Scientist: The target is antibiotic biosynthesis monooxygenase from Pseudomonadaceae.

Target sequence: MSPSAIAIVRVQAFPGQGSALGAHLNELLDQVRQQPGCQSGELRALAADRWQVQTRWASQADLEAHLSGSKAQQWLGRLGCGELAQGLEFESRSAD

Starting minibinder: SSFKERLREKFKAKVREKFPDRAEEIVKKIDEFLEDVPDDPTDPPKLNEGFIELFKDLPALLLPYFVAVILAVRNQ

This is the structural model for those sequences.
């Protein structure tokens, strides 16, 4: 059996954009929770301008299929344009 | 160029860290991708379109790492 996977994204907003970033990430997370194999998704404020998204997936393959999808690529690409975010960190690992 | 060279250096470093067994293969694809990227740090949407094409051939897990690199290079 393949182990489940956890993905963690931490996003640093530009100053003054913390609330806008949080609202955007919350809307995205509603869509992510509907993706095949997504077991949970949590949004947590780490600071006024820093957010954490944590998602759990039934398998590594489900996570990778999500990241290969056009919505995930467009969303991550939009963050890369720097409209809301000035920094991003990513981790993934197997869940026990 | 300074912008493209910084992207290339940081992309390749992350690939070697996360996928050492496939690093040489992936680095070659990154070099090919960067040939088509404008050396213009003020136009990131074209880089985003290129990301979609690039990731058809790469491990999907690299996508968020590359976004992190783009943001780091742009904000230095």

Every structure here, and every gain, loss or tie, is a computational estimate rather than a measurement.

The first step makes the binder swaps Pro45Ser and Phe55Tyr in helix 3, where the old residues graze target Cys81 and Gln73, respectively. Is complex formation favoured or disfavoured?

Colleague: Neither; predicted formation is about the same. Ser45 settles against target Cys81, Tyr55 has no lasting contact, and binder Leu61 picks up target Leu67. These shifts apparently add little, so the starting design remains the reference.

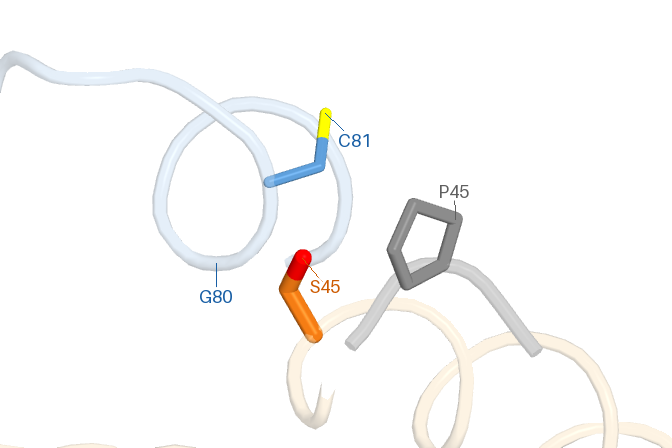
Pro45Ser near target Gly80 and Cys81 (blue), with the old side chain gray, the new one orange, and the old binder overlaid on the new pose. Only one of the repeated predictions is pictured each time, with dashes for its possible hydrogen bonds; some don't hold up in repeat predictions, and the text doesn't count them.

Scientist: In helix 4, Ala60 touches target Glu64 and Leu67, and binder Leu61 touches target Phe90. Would you tag Ala60Leu with Leu61Trp as better, worse or a tie?

Colleague: Worse, by a large predicted margin. No reliable bound arrangement emerges. Two enlarged neighbours may crowd this end of the interface, though either could be responsible.

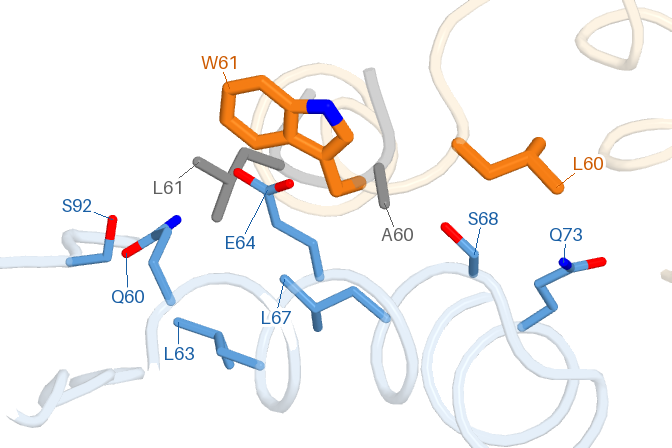
Ala60Leu and Leu61Trp, with target residues including Glu64, Leu67 and Ser68.

Scientist: Pro44 in helix 3 brushes target Cys81, while Pro64 in helix 4 rests on target Leu76 and Phe90. Might Pro44Asp with Pro64Val bind more poorly?

Colleague: Yes, poorer binding is expected. Asp44 makes no stable contact, and Val64 keeps target Phe90 but trades Leu76 for Leu67. Binder Ile52 and Leu71 also lose target Gln73 and Leu88, suggesting that the helices sit less snugly.

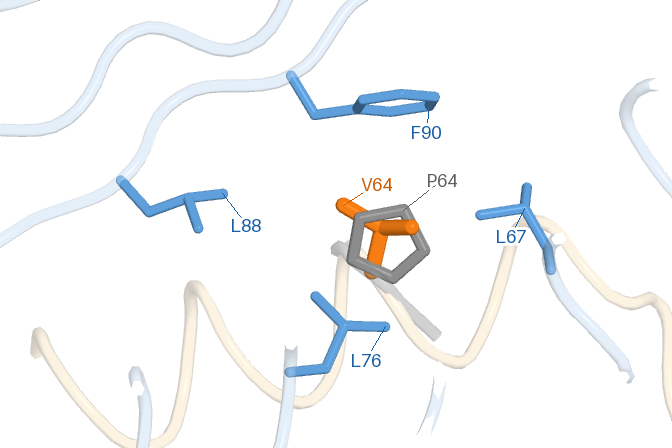
Pro64Val among target Leu67, Leu76, Leu88 and Phe90.

Scientist: In helix 3, Asn48 only skims target Cys81, and binder Leu54 has no steady partner. How does Asn48Arg with Leu54Phe fare against the reference?

Colleague: About equally in the predictions, so neither swap is kept. Arg48 forms a salt bridge with target Glu83, while Phe54 stays unengaged. Binder Val67 gains target Leu79, but binder Arg74 loses its hydrogen bond to the backbone of target Gly80. The gains and loss may cancel.

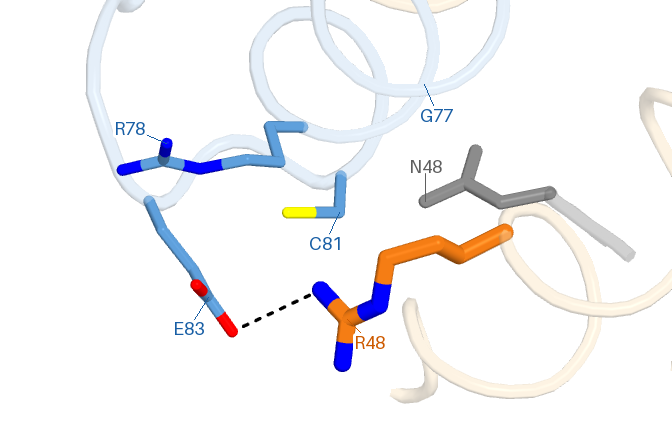
Asn48Arg with target Gly77, Arg78, Cys81 and Glu83.

Scientist: In helix 4, Tyr65 lies against target Phe90, and Arg74 touches target Cys81 besides bonding to Gly80. Should Tyr65Arg with Arg74Ile be considered a downgrade?

Colleague: Yes, a steep predicted downgrade, with no dependable pose. Arginine puts charge beside a nonpolar ring, and isoleucine's side chain cannot donate a hydrogen bond. Either could contribute.

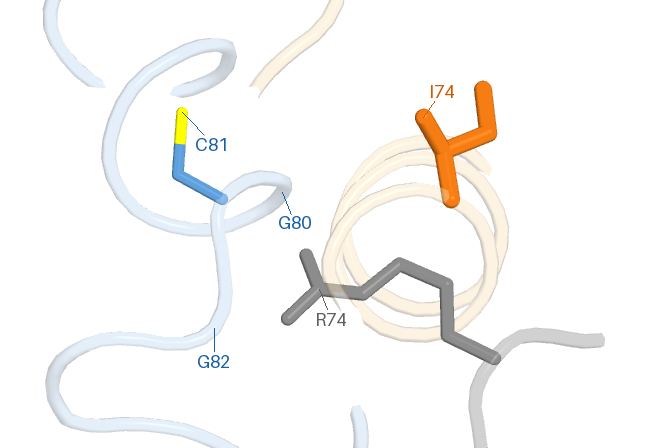
Arg74Ile near target Gly80, Cys81 and Gly82, with the variant overlaid on the earlier design's pose.

Scientist: Do Tyr65Leu and Arg74Glu, replacing those same partners of target Phe90, Gly80 and Cys81, favour or disfavour the complex?

Colleague: They are predicted to disfavour it strongly, and the binder's placement is again uncertain. Leucine is nonpolar but lacks the ring, while glutamate reverses the charge and cannot donate to a backbone carbonyl. Both are plausible costs.

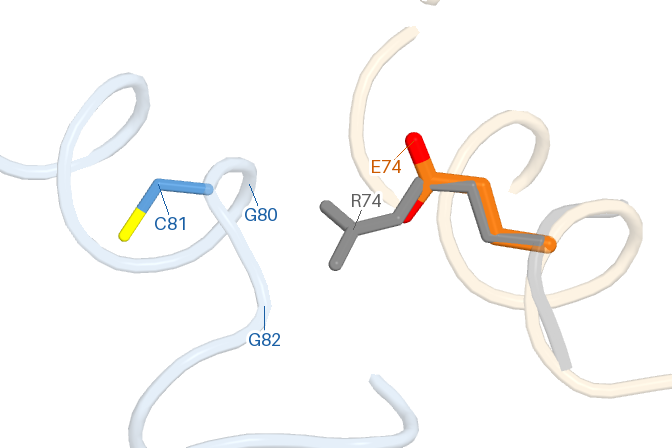
Arg74Glu with target Gly80, Cys81 and Gly82.

Scientist: Binder Pro64 meets target Leu76 and Phe90, and Ala68, one turn along, meets target Leu88. Is Pro64Tyr with Ala68Ser better, worse or a tie?

Colleague: Far worse, as computed, leaving no trustworthy contacts to inspect. Serine's hydroxyl may suit the nonpolar target Leu88 poorly, or tyrosine may not fit in this particular design. The step cannot separate them.

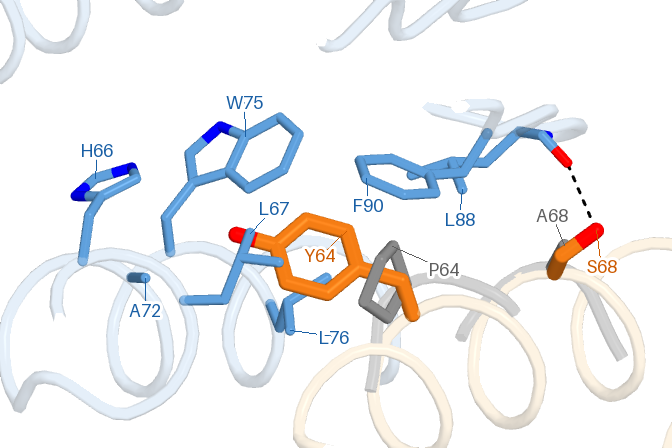
Pro64Tyr and Ala68Ser, with target residues including Leu67, Leu76, Leu88 and Phe90.

Scientist: Pro44 and Pro45 in helix 3 both make glancing contact with target Cys81. Might Pro44Leu with Pro45Arg weaken binding?

Colleague: No; it is expected to bind better and becomes the reference. Leu44 nestles against target Cys81, as does binder Asn48, while Arg45 finds no steady partner. Binder Leu71 gains target Ala85, and binder Ile52 loses target Gln73. Fuller packing around the fairly nonpolar cysteine may explain the gain, though neither swap is isolated.

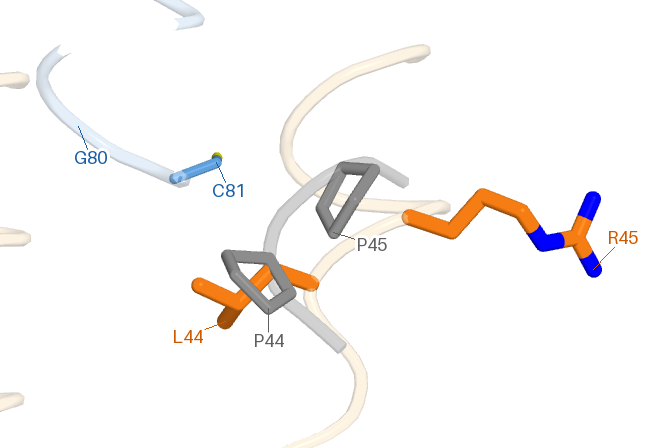
Pro44Leu and Pro45Arg beside target Gly80 and Cys81.

Scientist: Phe33 in helix 2 has no regular target contact, and Pro64 still sits on target Leu76 and Phe90. How does Phe33Tyr with Pro64Ala fare?

Colleague: It is predicted to fare worse. Tyr33 remains unengaged, and Ala64 retains only target Phe90. Binder Arg45 gains a salt bridge to target Glu83, but binder Arg74 loses its backbone bond, and other packing shifts both ways. Reduced coverage of the target's hydrophobic patch may be the cost.

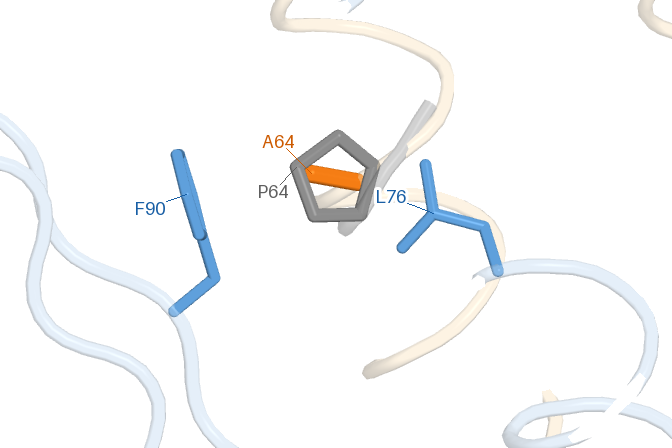
Pro64Ala with target Leu76 and Phe90.

Scientist: Leu34 in helix 2 also lacks a steady target partner, while binder Asn48 now touches target Cys81. Is Leu34Phe with Asn48Ile a downgrade?

Colleague: No, a predicted upgrade, and both swaps enter the reference. Phe34 stays off the interface, while Ile48 lies over target Gly77 and Gly80. Glycines leave a helix surface exposed, which a branched nonpolar side chain may cover well. Binder Ile52 regains target Gln73, binder Pro64 adds target Leu67, and binder Arg74 bonds to target Cys81's backbone, although binder Ala60 and Leu71 shed some packing.

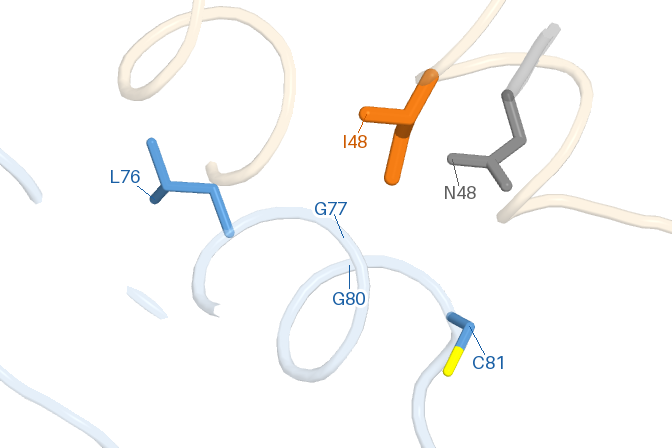
Asn48Ile near target Leu76, Gly77, Gly80 and Cys81, with the old binder overlaid on the new pose.

Scientist: In helix 4, Leu61 touches target Phe90, and Pro64 now spans target Leu67, Leu76 and Phe90. Is the complex favoured or disfavoured by Leu61Glu with Pro64Tyr?

Colleague: Favoured, in the prediction, making this the reference. Glu61 hydrogen-bonds to target Gln60 and Ser92 and leans on Leu67 and Phe90, despite the nearby negative charge of target Glu64. Tyr64 keeps proline's partners, and binder Ala60's backbone bonds to target Glu64. Polar bonds beside a ring-covered hydrophobic patch may be what helps. Tyrosine can evidently fit here, so its earlier setback probably reflects Ala68Ser or the different surrounding sequence.

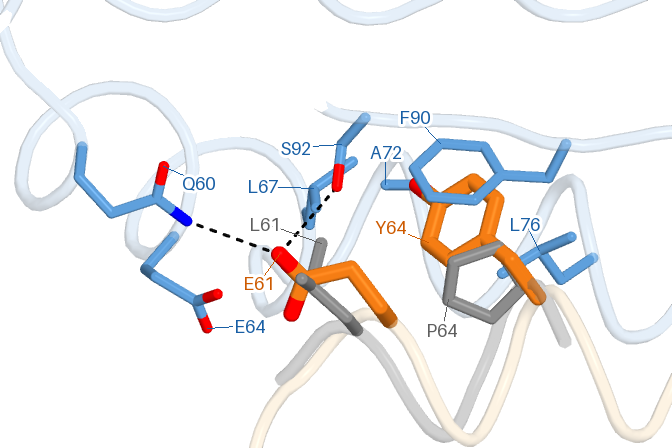
Leu61Glu and Pro64Tyr, with target residues including Gln60, Glu64, Leu76, Phe90 and Ser92.

Scientist: Binder Ile48 covers target Gly77 and Gly80, and binder Glu61 bonds to target Gln60 and Ser92. Which tag fits Ile48Leu with Glu61Gln: better, worse or tie?

Colleague: Worse, as modelled. Leu48 loses hold of the glycines. Gln61 keeps its packing but bonds to target Glu64 instead of Gln60 and Ser92. Isoleucine's shape or glutamate's bonding partners may matter more than relieving the charge repulsion.

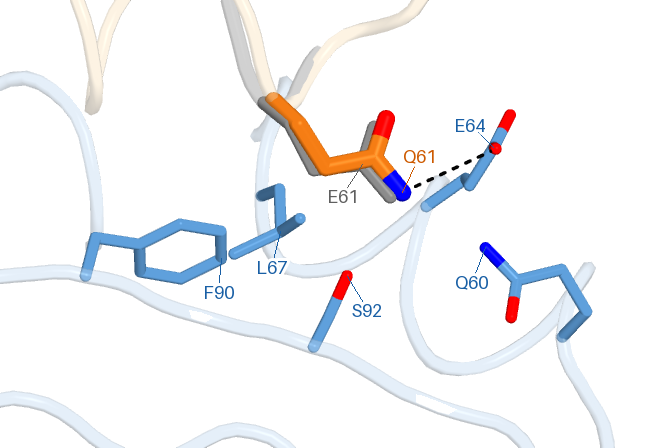
Glu61Gln among target Gln60, Glu64, Leu67, Phe90 and Ser92.

Scientist: Binder Tyr65 still meets target Phe90, while Arg74 now only grazes target Gly80, Cys81 and Gly82. Might Tyr65Met with Arg74Phe bind more poorly?

Colleague: Yes, much poorer binding is expected. Neither new residue holds a contact, and binder Glu61 loses target Gln60 and Leu67. Since Arg74 contributes little contact in the reference, losing the tyrosine ring is the likelier cause, but that remains an inference.

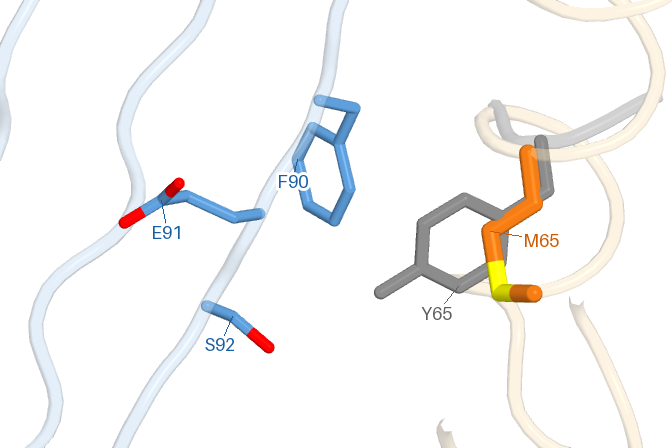
Tyr65Met with target Phe90, Glu91 and Ser92.

Scientist: In helix 3, Ile48 lies on the target glycines and Ile52 on target Gln73. How does Ile48His with Ile52Thr compare with the reference?

Colleague: Its predicted binding is worse. His48 keeps target Gly77 but not Gly80, and Thr52 scarcely reaches target Gln73. Binder Glu61 again loses target Gln60 and Leu67. These more polar side chains seem to cover the target helix less well.

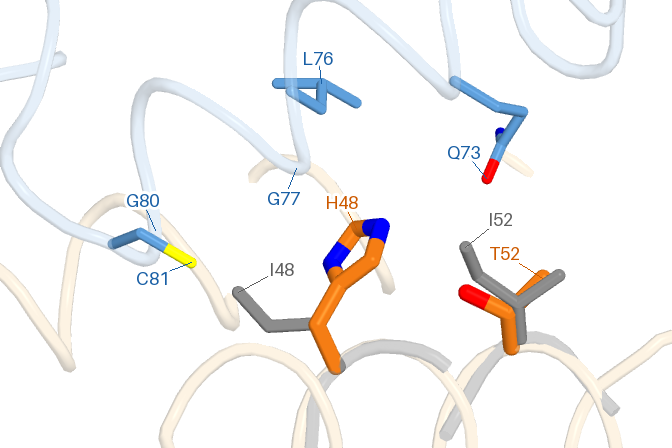
Ile48His and Ile52Thr, with target residues including Gln73, Gly77 and Gly80.

Scientist: In helix 4, binder Leu63 touches target Gln73 and Leu76, and Tyr64 covers target Leu67, Leu76 and Phe90. Should Leu63Phe with Tyr64Ala count as a downgrade?

Colleague: Yes, a computed downgrade. Phe63 keeps the same partners, but Ala64 no longer reaches target Leu67, and binder Ile52 loses target Gln73. Adding a ring next door apparently does not make up for removing the one at 64.

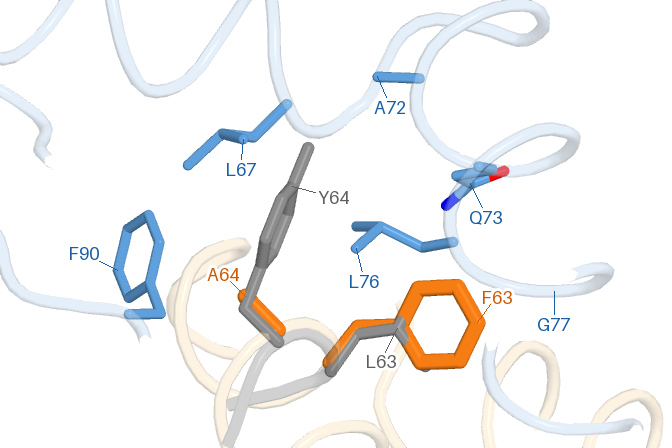
Leu63Phe and Tyr64Ala, with target residues including Leu67, Gln73, Leu76 and Phe90.

Scientist: Tyr64 occupies that same patch, and Leu71, farther along helix 4, meets target Leu79, Gln86 and Gly87. Do Tyr64Gln and Leu71Gly favour or disfavour complex formation?

Colleague: They heavily disfavour it in the prediction, and no convincing pose appears. Both remove nonpolar surface, and glycine may also loosen the helix.

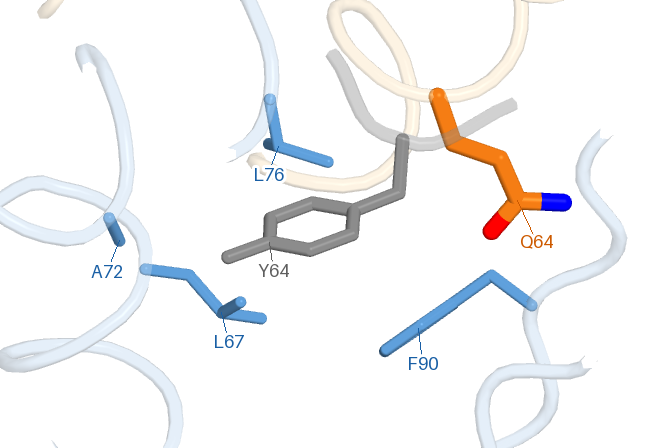
Tyr64Gln with target Leu67, Ala72, Leu76 and Phe90.

Scientist: Which design comes out best overall?

Colleague: The reference carrying Leu34Phe, Pro44Leu, Pro45Arg, Asn48Ile, Leu61Glu and Pro64Tyr. It is predicted to bind far better than the start, with a confidently modelled interface.

Final sequence: SSFKERLREKFKAKVREKFPDRAEEIVKKIDEFFEDVPDDPTDLRKLIEGFIELFKDLPAELLYYFVAVILAVRNQ

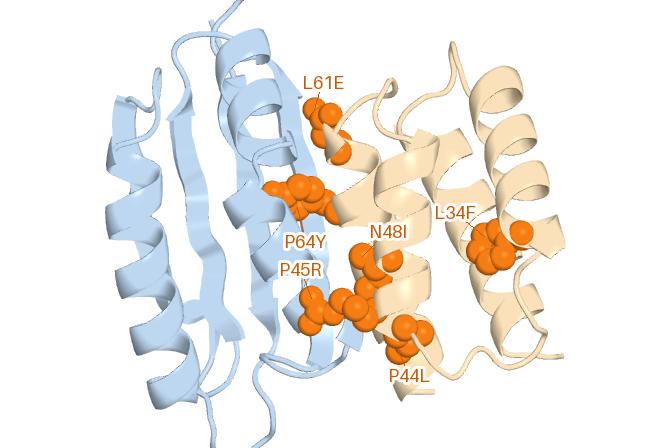
The final complex, with the target pale blue, the binder pale orange, and side chains that differ from the start as orange spheres.

Scientist: What does this target want from a binder?

Colleague: The predictions favour a largely nonpolar face on helix 4. Aromatic Tyr64 spans target Leu67, Leu76 and Phe90, with Tyr65 also against Phe90. Binder Leu63, Val67, Ala68 and Leu71 extend the packing across target Leu76, Leu79 and Leu88. Hydrogen bonds flank this face: binder Glu61 reaches target Gln60 and Ser92, and binder Asn75 reaches target Gln86's backbone.

On helix 3, they favour Leu44 against target Cys81, Ile48 over the target glycines and Ile52 against target Gln73. Binder Arg45 pairs with target Glu83, although a salt bridge there does not guarantee a gain.

They argue against enlarging binder positions 60 and 61 together, shrinking 64, stripping 71 of its side chain, replacing the isoleucines, or changing Tyr65 and Arg74 together, and possibly against a polar residue at 68. Because the swaps come in pairs, each single-position preference remains an inference.